# Side-chain changes in a minibinder against a Vibrio transcription elongation factor

The target was a transcription elongation factor from Vibrio, possibly a single domain of it.

Target sequence: MDKTMLHHVIVEKLTHLHSVALSATQTAIDTATDQENAPEHKYDTLSLEAAYLAHGQAQRLQQCAKDINTFKSLPIKHFSEEDLCSLGALIEVNDENDEHKWFFISPVAGGLRFDFNGILIQLVTSESPLGKGLVKSRVGDEFDMNIADHQKTYEIMTLL

Starting binder: MSPLEQLQEWMEDQVEYIERKLADPELSKGEAEELEAKLKEAKGILKTIEKAVEEEEEEEENN

Predicted structure:
Amino acid sequence: MDKTMLHHVIVEKLTHLHSVALSATQTAIDTATDQENAPEHKYDTLSLEAAYLAHGQAQRLQQCAKDINTFKSLPIKHFSEEDLCSLGALIEVNDENDEHKWFFISPVAGGLRFDFNGILIQLVTSESPLGKGLVKSRVGDEFDMNIADHQKTYEIMTLL
Amino acid sequence: MSPLEQLQEWMEDQVEYIERKLADPELSKGEAEELEAKLKEAKGILKTIEKAVEEEEEEEENN
Repeated sequence: MDKTMLHHVIVEKLTHLHSVALSATQTAIDTATDQENAPEHKYDTLSLEAAYLAHGQAQRLQQCAKDINTFKSLPIKHFSEEDLCSLGALIEVNDENDEHKWFFISPVAGGLRFDFNGILIQLVTSESPLGKGLVKSRVGDEFDMNIADHQKTYEIMTLL
Repeated sequence: MSPLEQLQEWMEDQVEYIERKLADPELSKGEAEELEAKLKEAKGILKTIEKAVEEEEEEEENN
């Protein structure tokens, strides 16, 4: 697994999310600044509502930019099977159904999923329930999670 | 002009508009309370946008 290329791909995905947020912010601004509103109409509440939406999109845009910078600052770390899972680890787990899942412990963008070389990778943050199970585990360790009222057991198979 | 700068200018106009409406001597007590709440919200949004614009300018200088 090429972790340098993985890092690059994640930066590209975060950059794409930023571009989507930029477009959404521009759309929200265009809606809020629509000058076709007639003066005799009481659209002040609607206009301020549009400003709230534009503000929310702008906040999301700002967070996307911060996430890119934060992730770019993450050193590319290489883990051995004797290490504890921590920030920057790429981890393969096996569930009870022999389904293999891949997680990357990221400082940002928990929940982001993408295909990399035919493998579906999901970012998780250390503070998420899944991240808490992964952090400080070793290859061969098992941890349990409660998902949709079912307890699932994951085993750490690979640490990179 | 960036989308954040466009939003900043628009929000400045909204704040100014609400301030002019509040200066109306014929304004009812209920109308004033509603406009004051809107003004507070608009100023809060504007402050957040101003900070975001400042950060955007800093990132451009570092690139």

All structures and outcomes below were predicted by a model, and none was tested by experiment.

## 1. Leu4 and Trp10

Changing binder Leu4 to Trp and Trp10 to Lys, both in helix 1, made little computed difference. Neither this mutant nor the starting design could be placed reliably on the target, so the start remained the current lead.

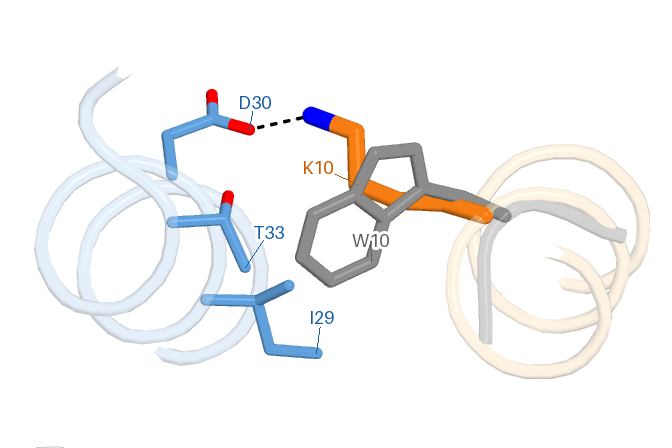
Trp10 to Lys near target Ile29, Asp30 and Thr33, with the old binder overlaid on the new pose (old side chain gray, new orange, target residues blue). Each close-up shows one of several predicted models, with close polar atoms joined by dashes; a bond that most other predictions lack is treated as absent in the text.

## 2. Glu59

Binder Glu59 to Leu, late in helix 2, was predicted to stabilize the complex and was kept. A well-defined pose emerged, with leucine against target His18, Ala65, Ile68 and Asn69. This partly nonpolar patch probably suited a hydrocarbon better than a carboxylate, which is costly to take out of water.

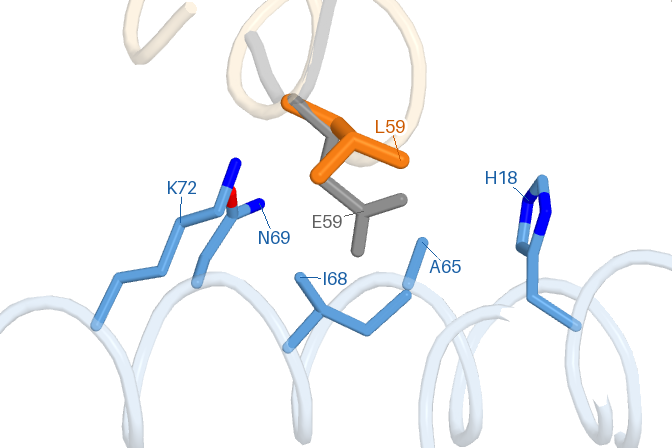
Glu59 to Leu near target His18, Ala65, Ile68 and Asn69, with the old binder overlaid on the new pose.

## 3. Leu7

The calculation disfavored binder Leu7 to Val, in helix 1. Leucine had rested against target Ile29 and Ala54, whereas the mutant had no reliable placement. Valine, shorter and less suited to helices, may have failed to reach this hydrophobic surface.

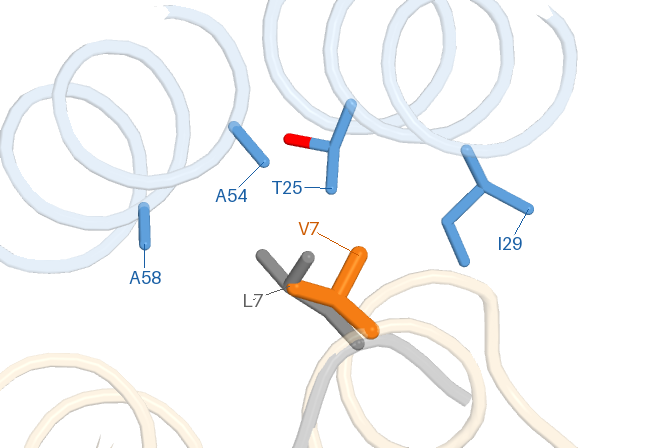
Leu7 to Val beside target Thr25, Ile29, Ala54 and Ala58.

## 4. Pro3 and Glu41

Binder Pro3 to Val and Glu41 to Val were together computed to be favorable, and both entered the current lead. In helix 1, Val3 kept proline's contacts with target Thr25 and Gln26, though not Leu22. In helix 2, Val41 gave up a hydrogen bond to target Tyr52 and only grazed Ala51. Binder Gln14 gained a hydrogen bond to the backbone of target Leu46. Neither change could be credited alone.

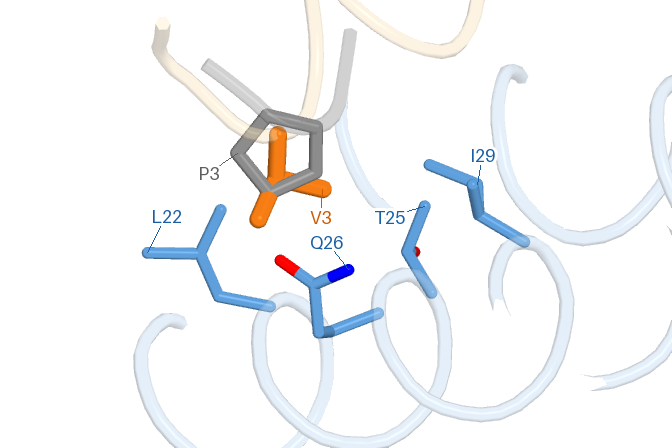
Pro3 to Val beside target Leu22, Thr25, Gln26 and Ile29.

## 5. Glu55

Binder Glu55 to Phe, in helix 2, was predicted to destabilize the complex severely. Glutamate had lain against target Ala65 and Lys66 and hydrogen-bonded to Asn69. With phenylalanine the pose became uncertain, perhaps because a bulky ring could not replace that polar interaction.

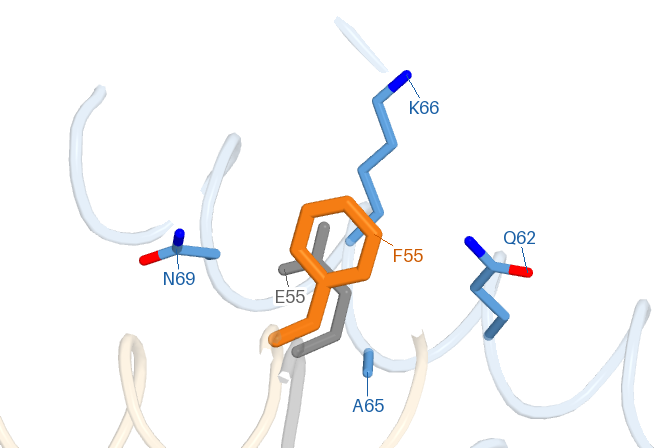
Glu55 to Phe beside target Gln62, Ala65, Lys66 and Asn69.

## 6. Tyr17 and Glu58

Binder Tyr17 to Ile with Glu58 to Asn was about level by the score and was not kept. Tyr17, in helix 1, had hydrogen-bonded to the target's loop backbone at Tyr43 and Asp44; isoleucine merely brushed that loop. In helix 2, Asn58 retained little contact with target Asn69. New packing, including binder Lys21 on target Thr45, may have compensated.

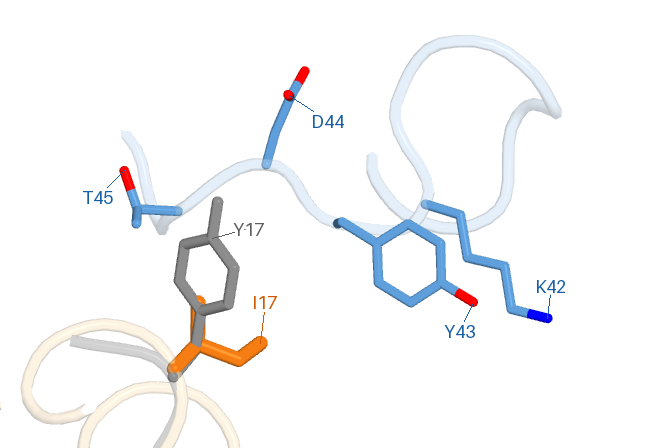
Tyr17 to Ile beside target Lys42, Tyr43, Asp44 and Thr45.

## 7. Trp10 and Lys51

The calculation was indifferent to binder Trp10 to Ser with Lys51 to Leu, so the current lead stood. Serine lost tryptophan's contacts with target Ala32, Leu46 and Ala50. In helix 2, Leu51 settled against target Gln62, which lysine had only skimmed, and binder Val41 gained packing on target Ala51 and Tyr52. Gains and losses possibly cancelled.

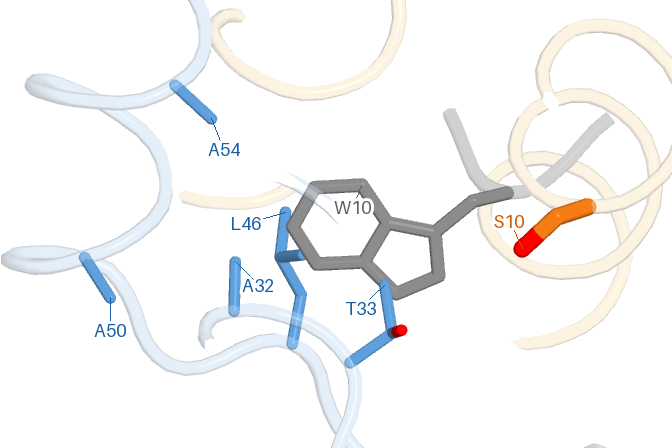
Trp10 to Ser beside target Ala32, Leu46 and Ala50.

## 8. Glu56 and Leu59

Binder Glu56 to Ser with Leu59 to Glu was far inferior by the score. In helix 2, Glu56 had hydrogen-bonded to target His18, while Leu59 had covered target Ile68 and Asn69. The mutant lacked a dependable pose. Undoing the change from mutant 2 was the likely cause, although serine may have contributed.

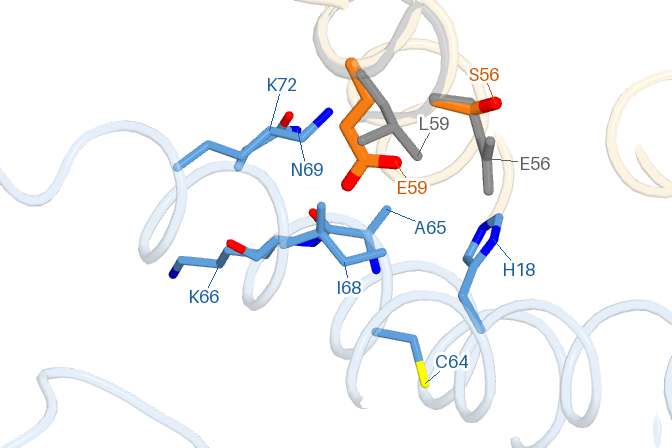
Leu59 to Glu and Glu56 to Ser near target His18, Ile68 and Asn69, with the mutant overlaid on the earlier pose.

## 9. Val3 and Glu56

Changing binder Val3 to Ala and Glu56 to Asp was computed to be unfavorable. Valine had sat against target Thr25 and Gln26, but alanine scarcely reached Leu22 and Gln26. Aspartate preserved the hydrogen bond to target His18. Lost packing at position 3 was thus a plausible cause, though not an isolated one.

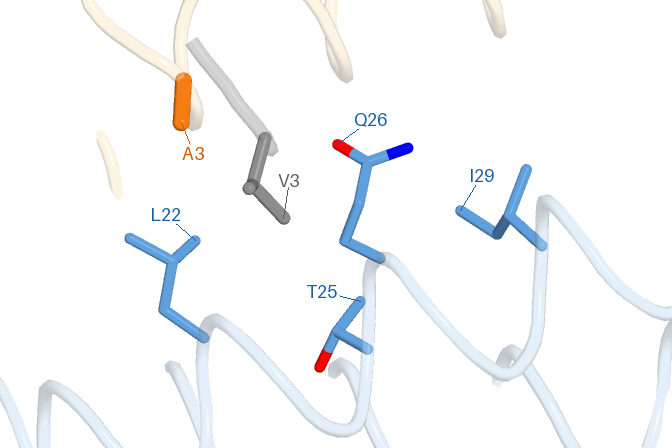
Val3 to Ala beside target Leu22, Thr25 and Gln26.

## 10. Glu36

Binder Glu36 to Lys, in helix 2, left predicted stability about unchanged and was not adopted. Neither side chain made lasting contact with the target, which probably explained why reversing the charge mattered so little.

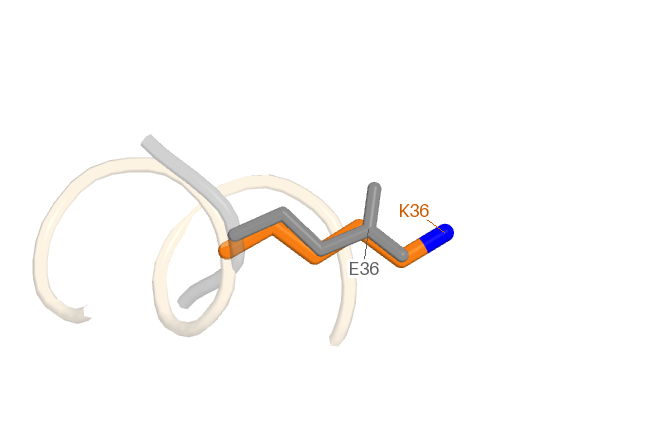
Binder Glu36 to Lys, with no target residue near enough to draw.

## 11. Thr48 and Ile49

Binder Thr48 to Ser with Ile49 to Ser was strongly favored by the calculation and became the current lead. Both helix 2 positions lost contact. Thr48 had leaned on target Ala58 and Gln59, whereas Ser48 only grazed target His55, Gln59 and Gln62; Ser49 lost isoleucine's light touch on target Ala58.

These local contacts did not explain the gain. Smaller side chains may have let the binder seat differently, since binder Val3 reached target Leu22, binder Trp10 met target Glu36, and binder Lys38 hydrogen-bonded to the backbone of target Leu46.

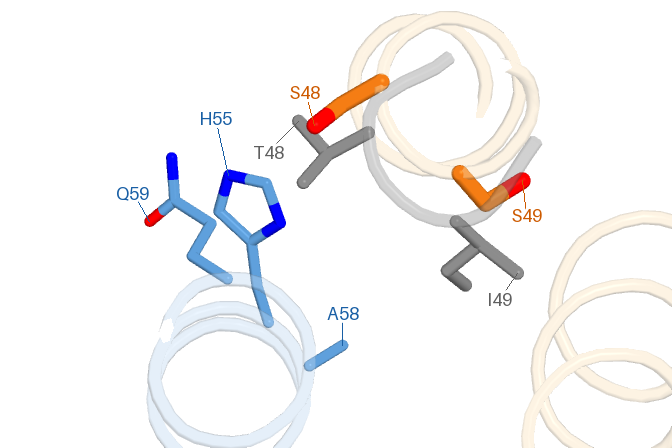
Thr48 to Ser and Ile49 to Ser beside target His55, Ala58 and Gln59.

## 12. Lys51

By the score, binder Lys51 to Phe was inferior to the current lead. Both side chains made only glancing contact with target Gln62, leaving no clear local explanation. Farther along helix 2, binder Leu59 lost its backbone hydrogen bond to target Asn69.

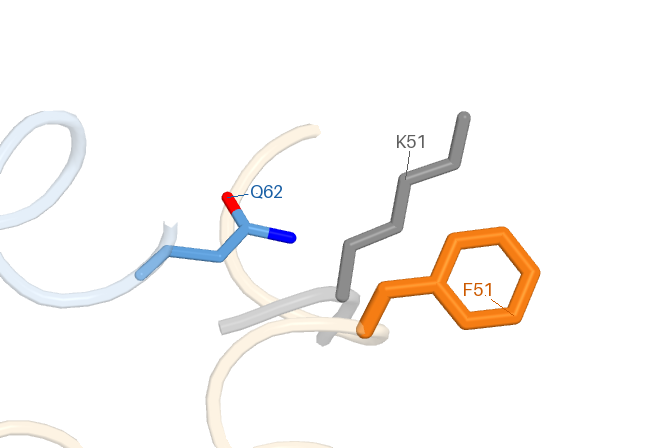
Lys51 to Phe beside target Gln62.

## 13. Val3 and Tyr17

Binder Val3 to Arg with Tyr17 to Trp was computed to be highly unfavorable. Valine had fitted against target Leu22, Thr25 and Gln26, and tyrosine against target Tyr43 and Thr45. The mutant could not be positioned with confidence; either larger side chain might have crowded its site.

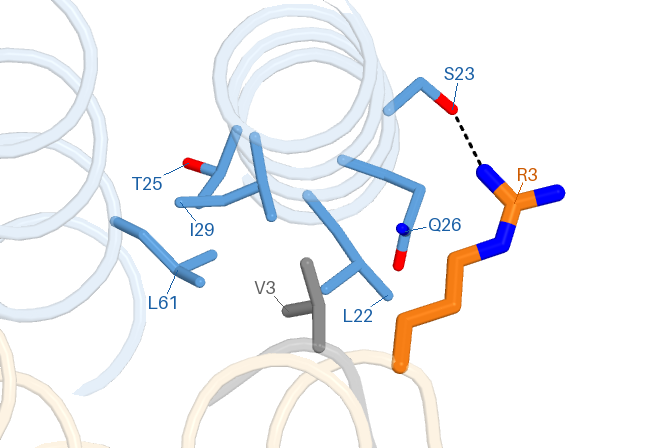
Val3 to Arg beside target Leu22, Thr25, Gln26 and Ile29.

## 14. Tyr17 and Val41

Together, binder Tyr17 to Ile and Val41 to Glu were predicted to destabilize the complex. Ile17 lost hold of target Tyr43 and Thr45, and binder Gln14 lost its hydrogen bond to the target Leu46 backbone. Glu41 kept valine's contacts with target Leu48 and Tyr52 and added a hydrogen bond to the latter. Looser loop contacts or a partly buried charge could have been responsible.

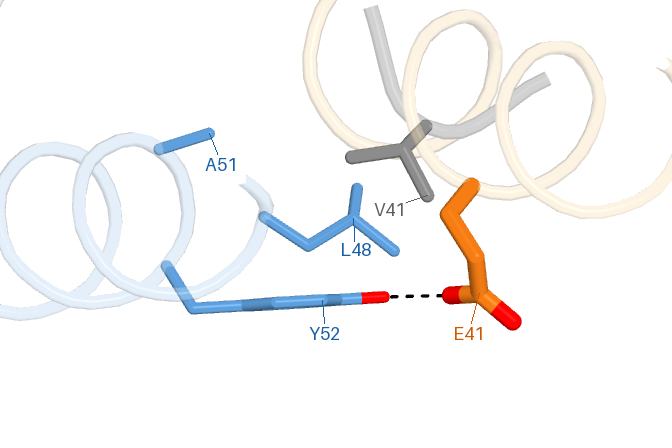
Val41 to Glu beside target Leu48, Ala51 and Tyr52.

## 15. Glu56

Binder Glu56 to Asn was computed to be roughly neutral and was not kept. Asparagine gave up the hydrogen bond and packing with target His18 and only brushed Gln62 and Ala65. Binder Glu55 traded hydrogen bonds to target Asn69 for a salt bridge with target Lys66, suggesting that this region allowed alternative polar pairings.

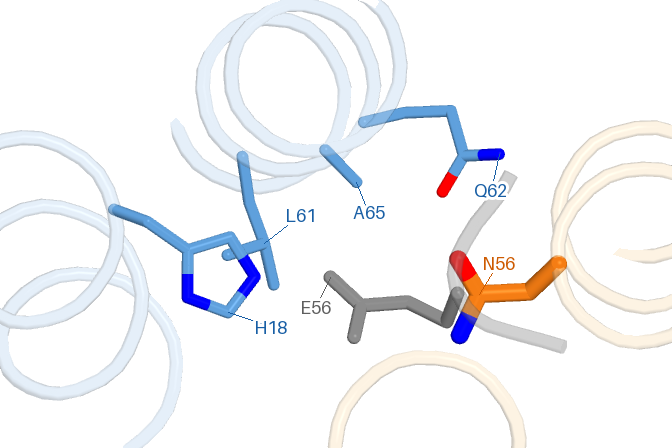
Glu56 to Asn beside target His18, Gln62 and Ala65.

## 16. Tyr17

The calculation neither favored nor disfavored binder Tyr17 to Phe, and tyrosine stayed. The ring still lay against target Tyr43 and Thr45, but the hydrogen bond to the Tyr43 backbone disappeared. The hydroxyl therefore seemed dispensable.

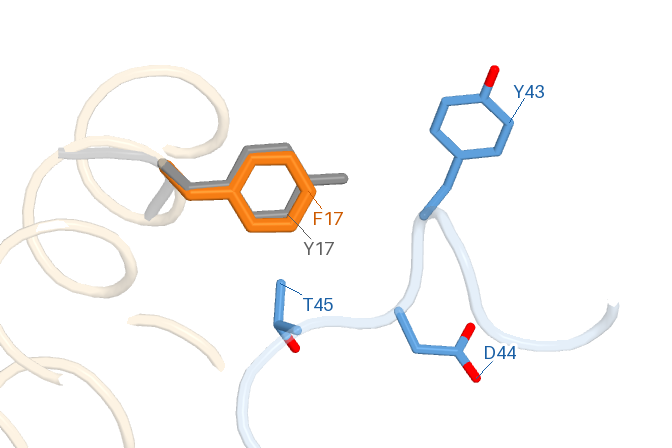
Tyr17 to Phe beside target Tyr43, Asp44 and Thr45.

## 17. Gln8 and Lys38

Binder Gln8 to Lys with Lys38 to Leu was disfavored by the calculation. Position 8, in helix 1, had no lasting target contact in either form. Lys38, in helix 2, had hydrogen-bonded to target Thr45 and the Leu46 backbone, whereas leucine kept only packing on target Leu48. Losing this hydrogen-bond donor seemed the likelier cause, though it was not tested alone.

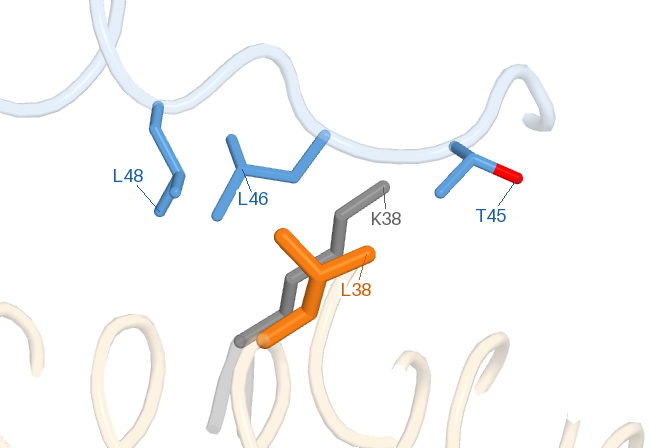
Lys38 to Leu beside target Thr45, Leu46 and Leu48.

## 18. Trp10

Binder Trp10 to Asn was predicted to destabilize the complex greatly. The indole had spanned target Ile29, Ala32, Thr33, Leu46, Ala50 and Ala54 and hydrogen-bonded to target Glu36. Asparagine retained only Thr33, and the binder shifted, probably because a small amide could not cover this largely nonpolar surface. Serine had been tolerated in mutant 7, but alongside another change and in a design where tryptophan made fewer contacts.

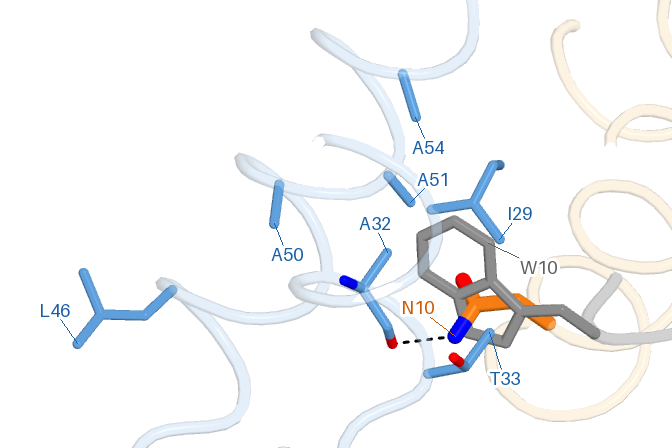
Trp10 to Asn beside target Ile29, Thr33, Leu46 and Ala50.

## 19. Ile18 and Ile45

Binder Ile18 to Tyr with Ile45 to Asn was strongly disfavored by the calculation. In helix 1, Ile18 had hardly touched target Thr45; tyrosine reached target Leu48 and hydrogen-bonded to the Tyr43 and Asp44 backbone. In helix 2, Asn45 lost contact with target Ala51 but stayed against His55, adding a backbone hydrogen bond. The binder moved, and its Trp10 lost target Glu36 and Leu46, which may have outweighed the new bonds.

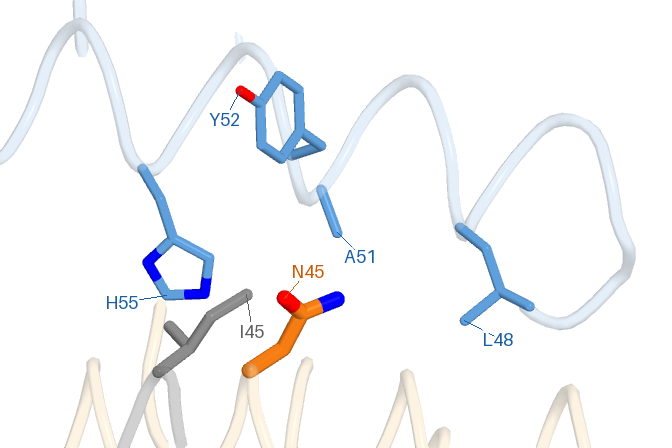
Ile45 to Asn beside target Leu48, Ala51, Tyr52 and His55.

## What this target wants from a binder

Mutant 11 was the best design, far superior to the start by the score and with a confidently predicted interface. It carried Pro3 to Val, Glu41 to Val, Thr48 to Ser, Ile49 to Ser and Glu59 to Leu.

Final binder: MSVLEQLQEWMEDQVEYIERKLADPELSKGEAEELEAKLKVAKGILKSSEKAVEEEEELEENN

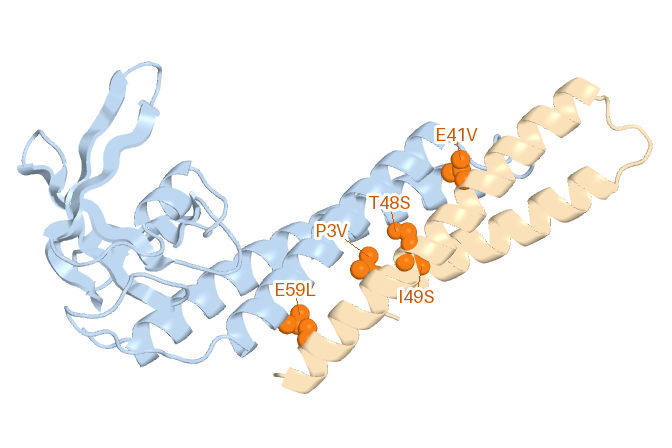
The final complex, with the target pale blue, the binder pale orange and side chains that differ from the start as orange spheres.

The predictions favored hydrophobic anchors on both binder helices: Leu7 on target Ile29, Trp10 across the surface around target Ala32, Leu46 and Ala50, and Leu59 on target Ile68. They also preferred polar binder Glu55 to an aromatic ring beside target Lys66 and Asn69.

Paired changes gave less certain support to valines at binder positions 3 and 41, isoleucine at 45, small serines at 48 and 49, and a lysine at 38 donating hydrogen bonds to the target loop. The binder's Glu36, Glu56 and Tyr17 hydroxyl appeared replaceable.

The predictions argued against shortening binder Leu7, putting asparagine at 10, placing phenylalanine at 51 or 55, or returning glutamate to 59. Extra hydrogen bonds brought no computed benefit when established contacts with the target loop were lost along the way.